The target is a DUF1127 domain-containing protein from Roseobacteraceae: MSDATFRPARQGGTGLAGMFAGLRARIAARRIYVDTVRELSRLSNRELADLGLHRSAIEAAARDAAYGRV

The starting binder is a nanobody of 119 residues: QVQLQESGGGLVQSGGSLRLSCAASRNISSFIVMGWYRQAPGNQRELVASITGSGDTNYVDSVKGRFTISRDIAENTVYLQMNSLNPEDTAVYYCKGLIYPDGGLQLYWGKGTQVTVSS

Predicted structure:
Amino acid sequence: MSDATFRPARQGGTGLAGMFAGLRARIAARRIYVDTVRELSRLSNRELADLGLHRSAIEAAARDAAYGRV
Amino acid sequence: QVQLQESGGGLVQSGGSLRLSCAASRNISSFIVMGWYRQAPGNQRELVASITGSGDTNYVDSVKGRFTISRDIAENTVYLQMNSLNPEDTAVYYCKGLIYPDGGLQLYWGKGTQVTVSS
């Protein structure tokens, strides 16, 4: 630790707060993925086709929705 | 929360072309799937074309080779290019989006835009 204790709270802010933000984002994304797969998997093939999806595309679509594609 | 607005419908002669637009109030790559549907009077609403958040497309057989679904992520807009139109394509065209916000899967519809193909 440097002796410049008057530094901005950046030193303290890089640890715990940043870690919680990262964890929340990952938990939220994982929840979106899991719930999307679950809800789409309950649909019949006809219901999926009405949505414009094939059953084989459910996981890829859920992954894109949850984690994004830039 | 999410708004979808169609435009570009109208009257066109048989053999002609028309491009529909669907503007979204949210980043369109975050939709699980977006699609175009149509409903002629007395018929059930039917899927025409769909596009996923990753850009994968799907078409019903009756429009393959004639219609193209595409998107412009910067404009948050999904398009339907309709070529070689015939009177059987006459319908109200709807944009639809499936997305996962807080609380579960949500389905949003636009209000529709009329496409009329004259012989």
């Amino acid at each position: 630790m440097s002796d410049a204790t008057f530094r901005p709270a950046r030193q303290g802010g890089t640890g715990l707060a940043g870690m919680f933000a990262g964890l929340r984002a990952r938990i939220a994304a994982r929840r979106i993925y899991v719930d999307t797969v679950r809800e789409l998997s309950r649909l019949s093939n006809r219901e999926l086709a009405d949505l414009g999806l094939h059953r084989s595309a459910i996981e890829a679509a859920a992954r894109d929705a949850a984690y994004g594609r830039v | 929360q999410v708004q979808l607005q169609e435009s570009g419908g109208g009257l066109v002669q048989s053999g002609g072309s028309l491009r529909l637009s669907c503007a979204a109030s949210r980043n369109i790559s975050s939709f699980i799937v977006m699609g175009w549907y149509r409903q002629a009077p007395g018929n059930q609403r039917e899927l025409v074309a769909s596009i996923t958040g990753s850009g994968d497309t799907n078409y019903v057989d009756s429009v393959k080779g004639r219609f193209t679904i595409s998107r412009d992520i910067a404009e948050n807009t999904v398009y339907l290019q309709m070529n070689s139109l015939n009177p059987e394509d006459t319908a109200v065209y709807y944009c639809k989006g499936l997305i996962y916000p807080d609380g579960g899967l949500q389905l949003y519809w636009g209000k529709g835009t009329q496409v009329t193909v004259s012989s």

The site is mostly helical. Target residues Ile32, Asp35, Thr36, Glu39 and Leu40 form one side, and the stretch from Ala57 to Arg69 forms another. Between them in sequence, Asp50 and Leu51 lead into a loop of Gly52, Leu53 and His54. Both chains are numbered sequentially, without an antibody scheme. All structures and binding effects here are computed rather than measured.

Initially, the nanobody's CDR3 lays Tyr100 and Leu105 along the first helical stretch, while Ser54 in CDR2 hydrogen-bonds to target Asp64. Binder Tyr37, Lys96 and Ser50 bond to the target backbone at Asp50, Leu51 and Gly52, respectively. Each design is made from, and compared with, the best so far, which I call the reference.

Should S29A and L105I be made, recognition of the target is predicted to deteriorate. Binder Ser29 has no stable contact, whereas Leu105 rests against target Glu39 and Leu40. The variant cannot be placed reliably. Isoleucine branches closer to the backbone and may fit that surface poorly, but the two mutations are not separated.

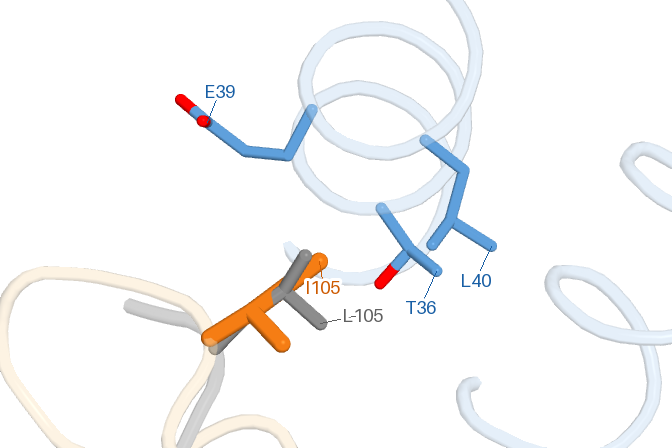
L105I beside target Thr36, Glu39 and Leu40, with the old side chain gray, the new one orange and target residues blue. These views use one predicted model apiece and draw its polar contacts as dashes; the discussion ignores those that don't recur across predictions.

For S30A with L105S, the prediction is weaker binding than the reference. Binder Ser30 only grazes target Ala65, while serine at 105 gives up most of the hydrocarbon that meets target Glu39 and Leu40. I suspect the latter, though there is no dependable model of the new complex.

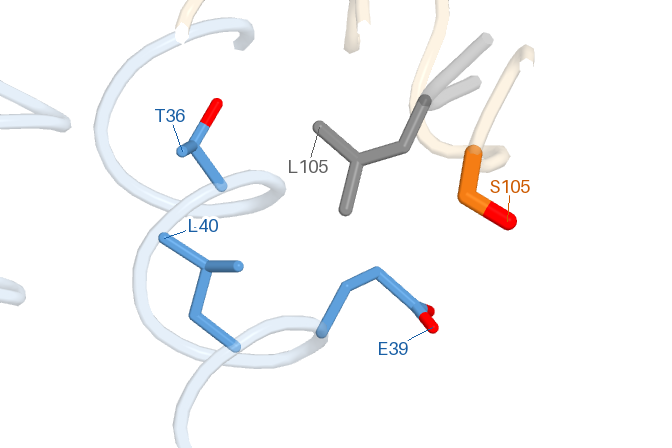
L105S with target Thr36, Glu39 and Leu40.

The design with I32T and G53S shows a loss in computed affinity. In the reference, binder Ile32 leans on target Thr36, and Gly53 just reaches target Asp64. Threonine makes a nonpolar contact smaller and more polar, and serine restricts the backbone. Without a settled binding mode, neither can be singled out.

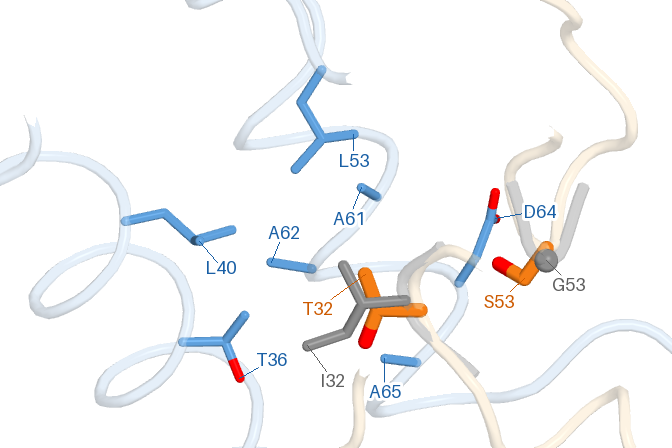
I32T and G53S laid onto the reference pose, near target Thr36, Ala61, Asp64 and Ala65.

The binder bearing V33F and K96M is expected to hold the target less well than the reference. Its Val33 originally sits against target Leu53, and its Lys96 bonds to the backbone of target Leu51. The new geometry is uncertain, but phenylalanine could crowd the loop, and methionine cannot donate lysine's hydrogen bond.

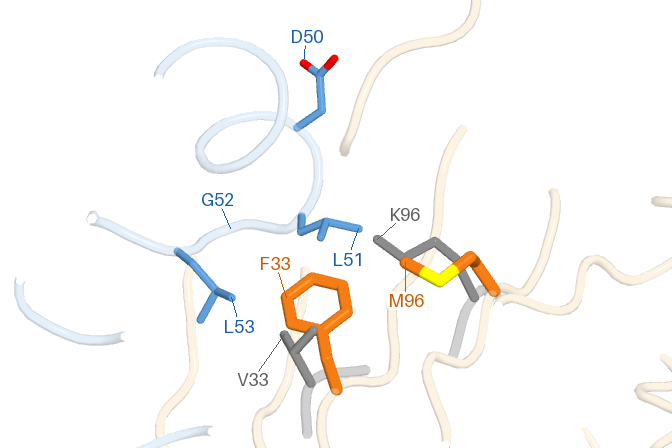
V33F and K96M with target Asp50, Leu51, Gly52 and Leu53.

Predicted affinity for the N58R and L107A design stays about the same. Binder Asn58 skims target Gly52 and His54, and the longer arginine lies against Leu53 and His54. Alanine at 107 loses a marginal contact with target Leu51. The effects may cancel or both be small, and neither mutation is kept.

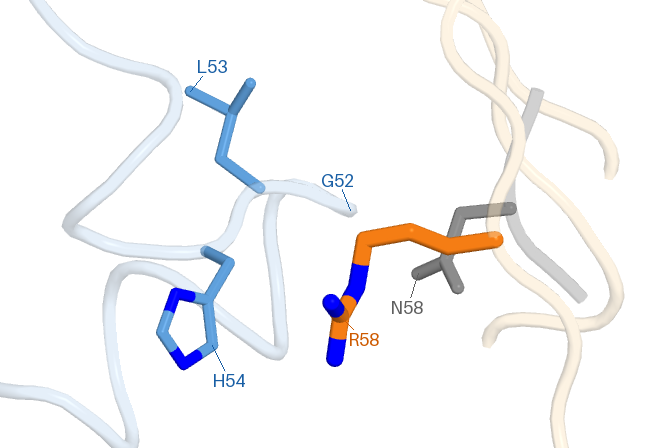
N58R beside target Gly52, Leu53 and His54.

T52S alone pushes predicted binding downward. Binder Thr52 makes only glancing contact with target Leu53, yet the serine variant finds no convincing placement. That contact hardly explains the loss; perhaps threonine's methyl group helps shape CDR2.

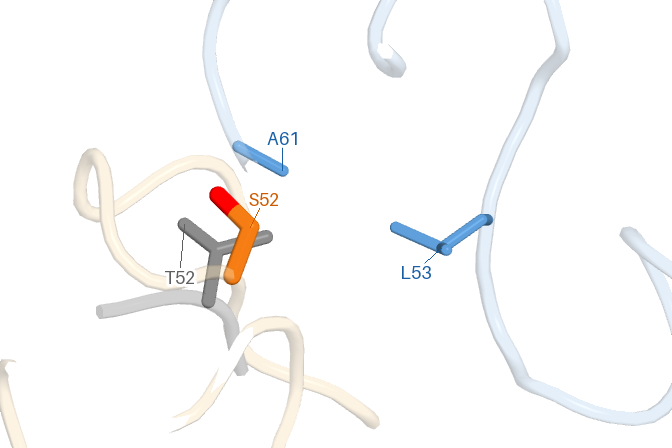
T52S with target Leu53 and Ala61.

With G53S and Y100I, modelled recognition improves greatly. Binder Ser53 now hydrogen-bonds to the backbone of target Ala61 and nestles against Asp64 and Ala65, where glycine offered almost nothing. At 100, isoleucine trades tyrosine's contacts with target Ile32 and Asp35, including a hydrogen bond, for Thr36, Glu39 and Leu40.

Elsewhere, binder Ser54 loses its bond to target Asp64 but settles against that residue and Ala60, and binder Leu107 closes onto target Leu51. Filling space beside the helix is a plausible benefit, although G53S fared worse when paired with I32T, so context matters. Both mutations enter the new reference.

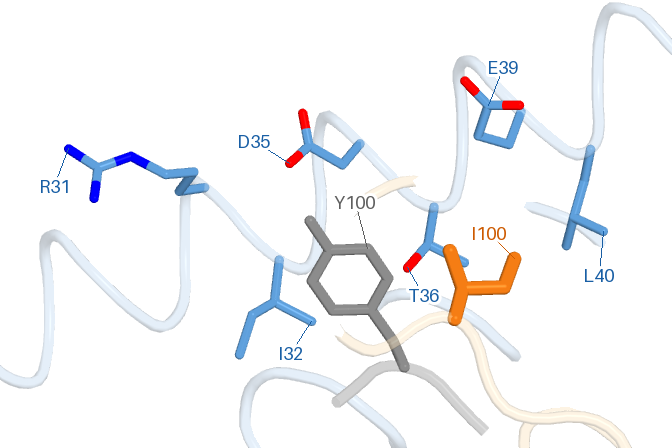
Y100I among target Ile32, Asp35, Thr36, Glu39 and Leu40.

For S50D with D56E, the call is much weaker predicted binding. Binder Ser50 fits against target Gly52 and bonds to its backbone, while Asp56 only brushes target Ala57. No trustworthy complex emerges. A carboxylate probably suits that close approach to the backbone poorly, being costly to desolvate and unable to donate a hydrogen bond.

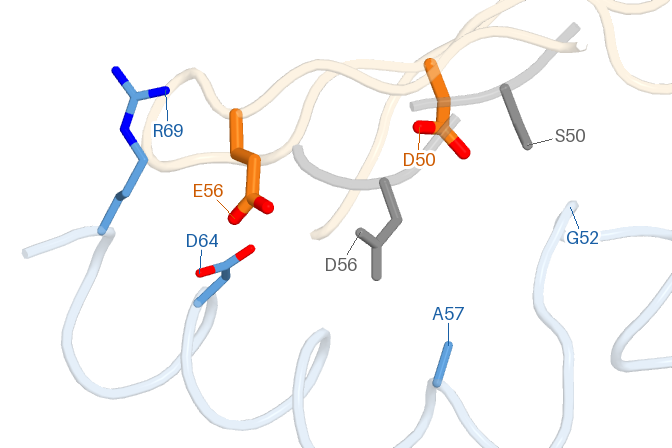
S50D and D56E with target Gly52, Ala57, Asp64 and Arg69.

Combining S53Y and K96M gives a large loss in computed affinity. Both mutations replace side chains that bond to the target backbone, at Ala61 and Leu51, and the variant's position is unresolved. Tyrosine may be too large for serine's niche. Both designs containing K96M have lost ground, though neither tests it alone.

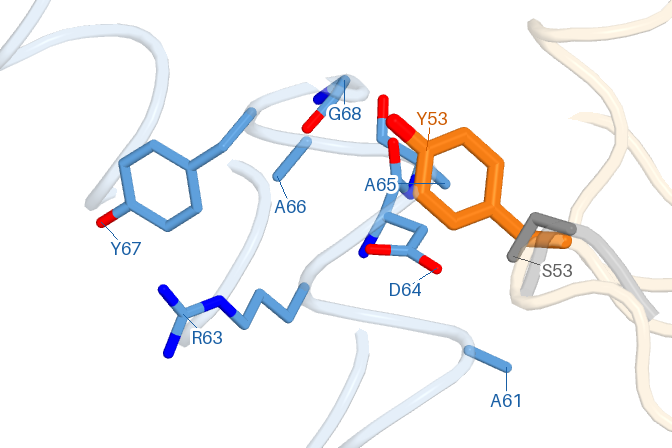
S53Y laid onto the reference pose, beside target Ala61, Asp64, Ala65 and Gly68.

The binder carrying F31Y and I100Y is predicted to grip the target better than the reference. Its restored Tyr100 regains target Ile32 and Asp35 and keeps Thr36 and Glu39, though not Leu40. Its Tyr31 lightly touches target Ala65, where phenylalanine had no consistent partner. The ring at 100 may cover the helix better, and the earlier gain evidently does not require isoleucine there. Both mutations are carried forward.

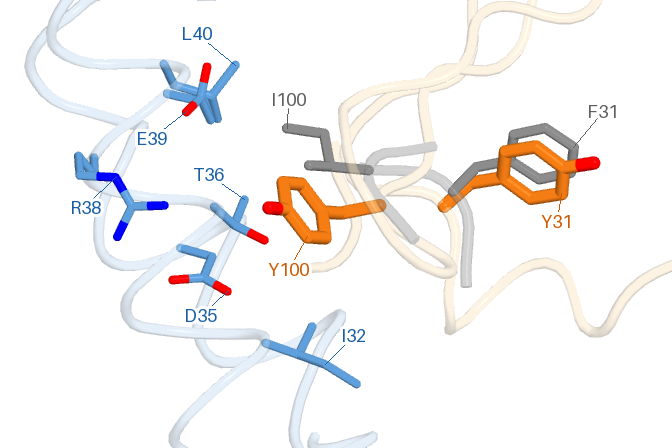
I100Y and F31Y, with target Ile32, Asp35, Thr36 and Glu39.

Predicted affinity for the P101E design goes up. Neither proline nor glutamate makes a lasting contact with the target, so the contacts do not explain it. Altered CDR3 flexibility or longer-range electrostatics could contribute. This design becomes the reference.

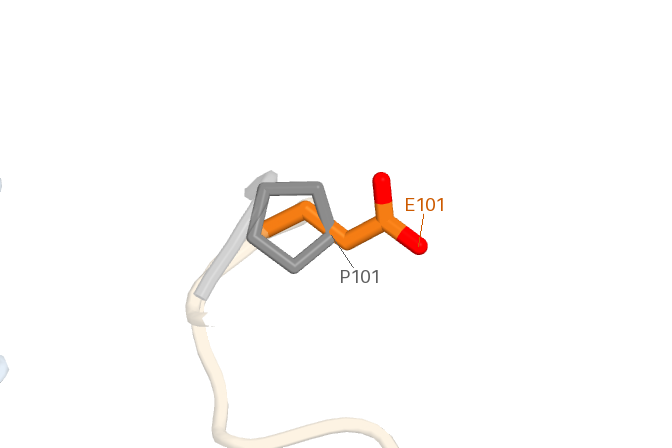
P101E, with no target residue close enough to be drawn.

Together, Y31F and S53A leave predicted binding essentially where it is. Either ring at binder position 31 merely grazes target Ala65. Ser53 by now bonds to the backbone of both target Ala61 and Ala65; alanine loses those bonds but fits against Ala61, Asp64 and Ala65. This suggests that a snug, small side chain matters more than the hydroxyl. The reference stands.

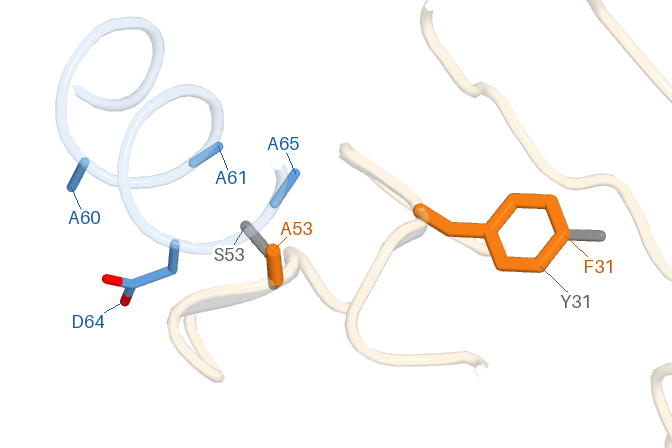
S53A and Y31F near target Ala60, Ala61, Asp64 and Ala65.

If S29P and I32V are introduced, recognition is expected to worsen. Binder Ile32 spans target Thr36 and Ala61, but the shorter valine reaches only Thr36. Pro29 keeps serine's faint contact with target Ala65 and loses that with Asp64. Binder Ser30 gains a bond to the target Ala65 backbone, Leu105 replaces Tyr100 against target Thr36, and Leu107 loosens from target Leu51. Losing the bridge between helices may be the cost, although proline could also reshape CDR1.

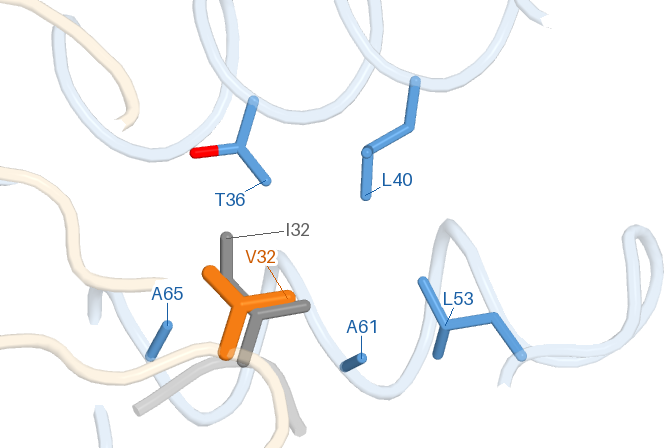
I32V with target Thr36, Leu40, Leu53 and Ala61.

For N58H with L105Y, computed binding is greatly weakened. In the reference, binder Asn58 bonds to the backbone of target Gly52, and Leu105 still covers target Glu39 and Leu40. The variant has no reliable bound structure. Histidine might miss the bond, or tyrosine might overfill leucine's place.

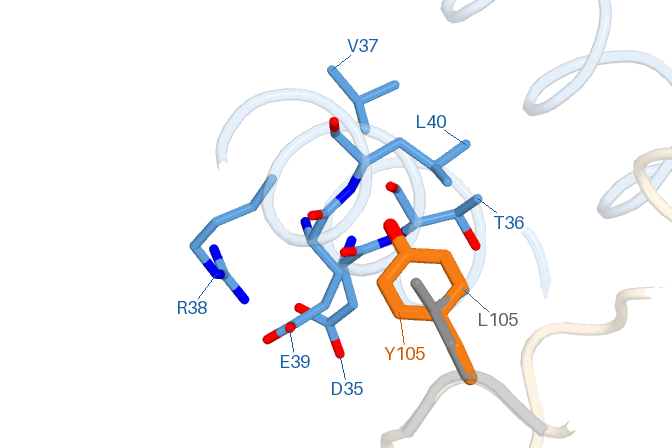
L105Y laid onto the reference pose, near target Asp35, Thr36, Glu39 and Leu40.

The S30Q and L98G design shows a large loss in predicted affinity. Binder Ser30 lies against target Arg69 and Leu98 against target Leu51, but where their replacements sit is unclear. Glycine removes a hydrophobic side chain and frees the CDR3 backbone, making it my likelier suspect.

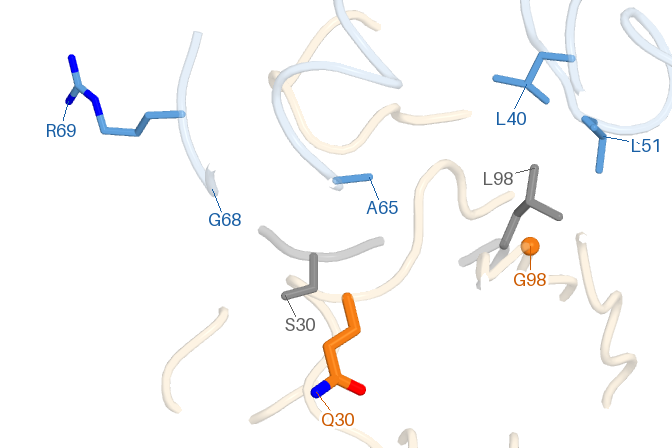
S30Q and L98G with target Leu40, Leu51, Ala65 and Arg69.

The binder with S30D and L107V is expected to hold on about as well as the reference. Its Asp30 exchanges serine's contact with target Arg69 for light touches on Ala65 and Gly68, and Val107 has no steady hold on target Leu51. Both original contacts seem dispensable, but the mutations are not kept.

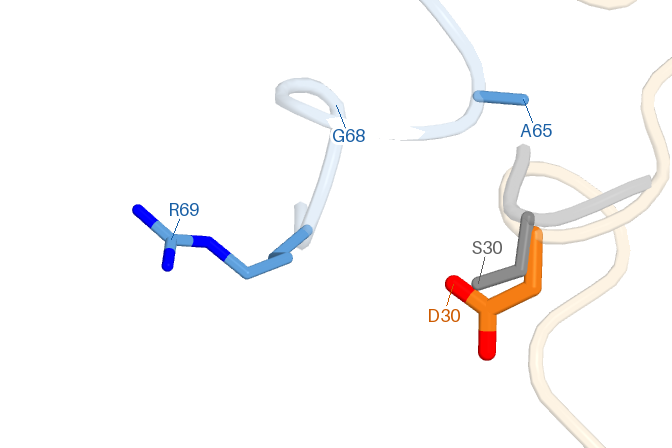
S30D beside target Ala65, Gly68 and Arg69.

The best design overall carries G53S, F31Y and P101E. Its interface is confidently modelled, and it is predicted to bind far better than the starting nanobody: QVQLQESGGGLVQSGGSLRLSCAASRNISSYIVMGWYRQAPGNQRELVASITSSGDTNYVDSVKGRFTISRDIAENTVYLQMNSLNPEDTAVYYCKGLIYEDGGLQLYWGKGTQVTVSS

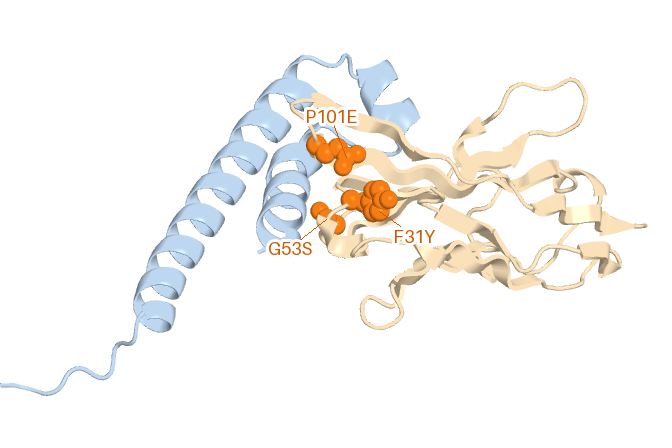
The final complex, with the target pale blue, the binder pale orange and the side chains that differ from the start as orange spheres.

The predictions favor a binder that grips this target's exposed backbone and covers the neighboring helices. Keep binder Tyr37, Ser50, Asn58 and Lys96 as hydrogen-bond partners for target residues 50 to 52. In CDR2, keep Thr52, serine or possibly alanine at 53, and Ser54, all close to the target helix from Ala60 to Ala65.

They also favor aliphatic side chains of the existing length and shape: binder Ile32 between target Thr36 and Ala61, Leu98 on target Leu51, and Leu105 on target Glu39 and Leu40. Binder Tyr100 supplies a broad ring and a hydrogen bond to target Asp35, and glutamate is preferred to proline at 101 despite having no steady contact. Binder positions 30, 31 and 107 appear more tolerant.

The predictions argue against serine at binder position 52. More tentatively, since these mutations come only in pairs, they disfavor negative charge at 50, bulk at 33 or 53, trimming 32 or 98, and replacing Lys96 or Leu105.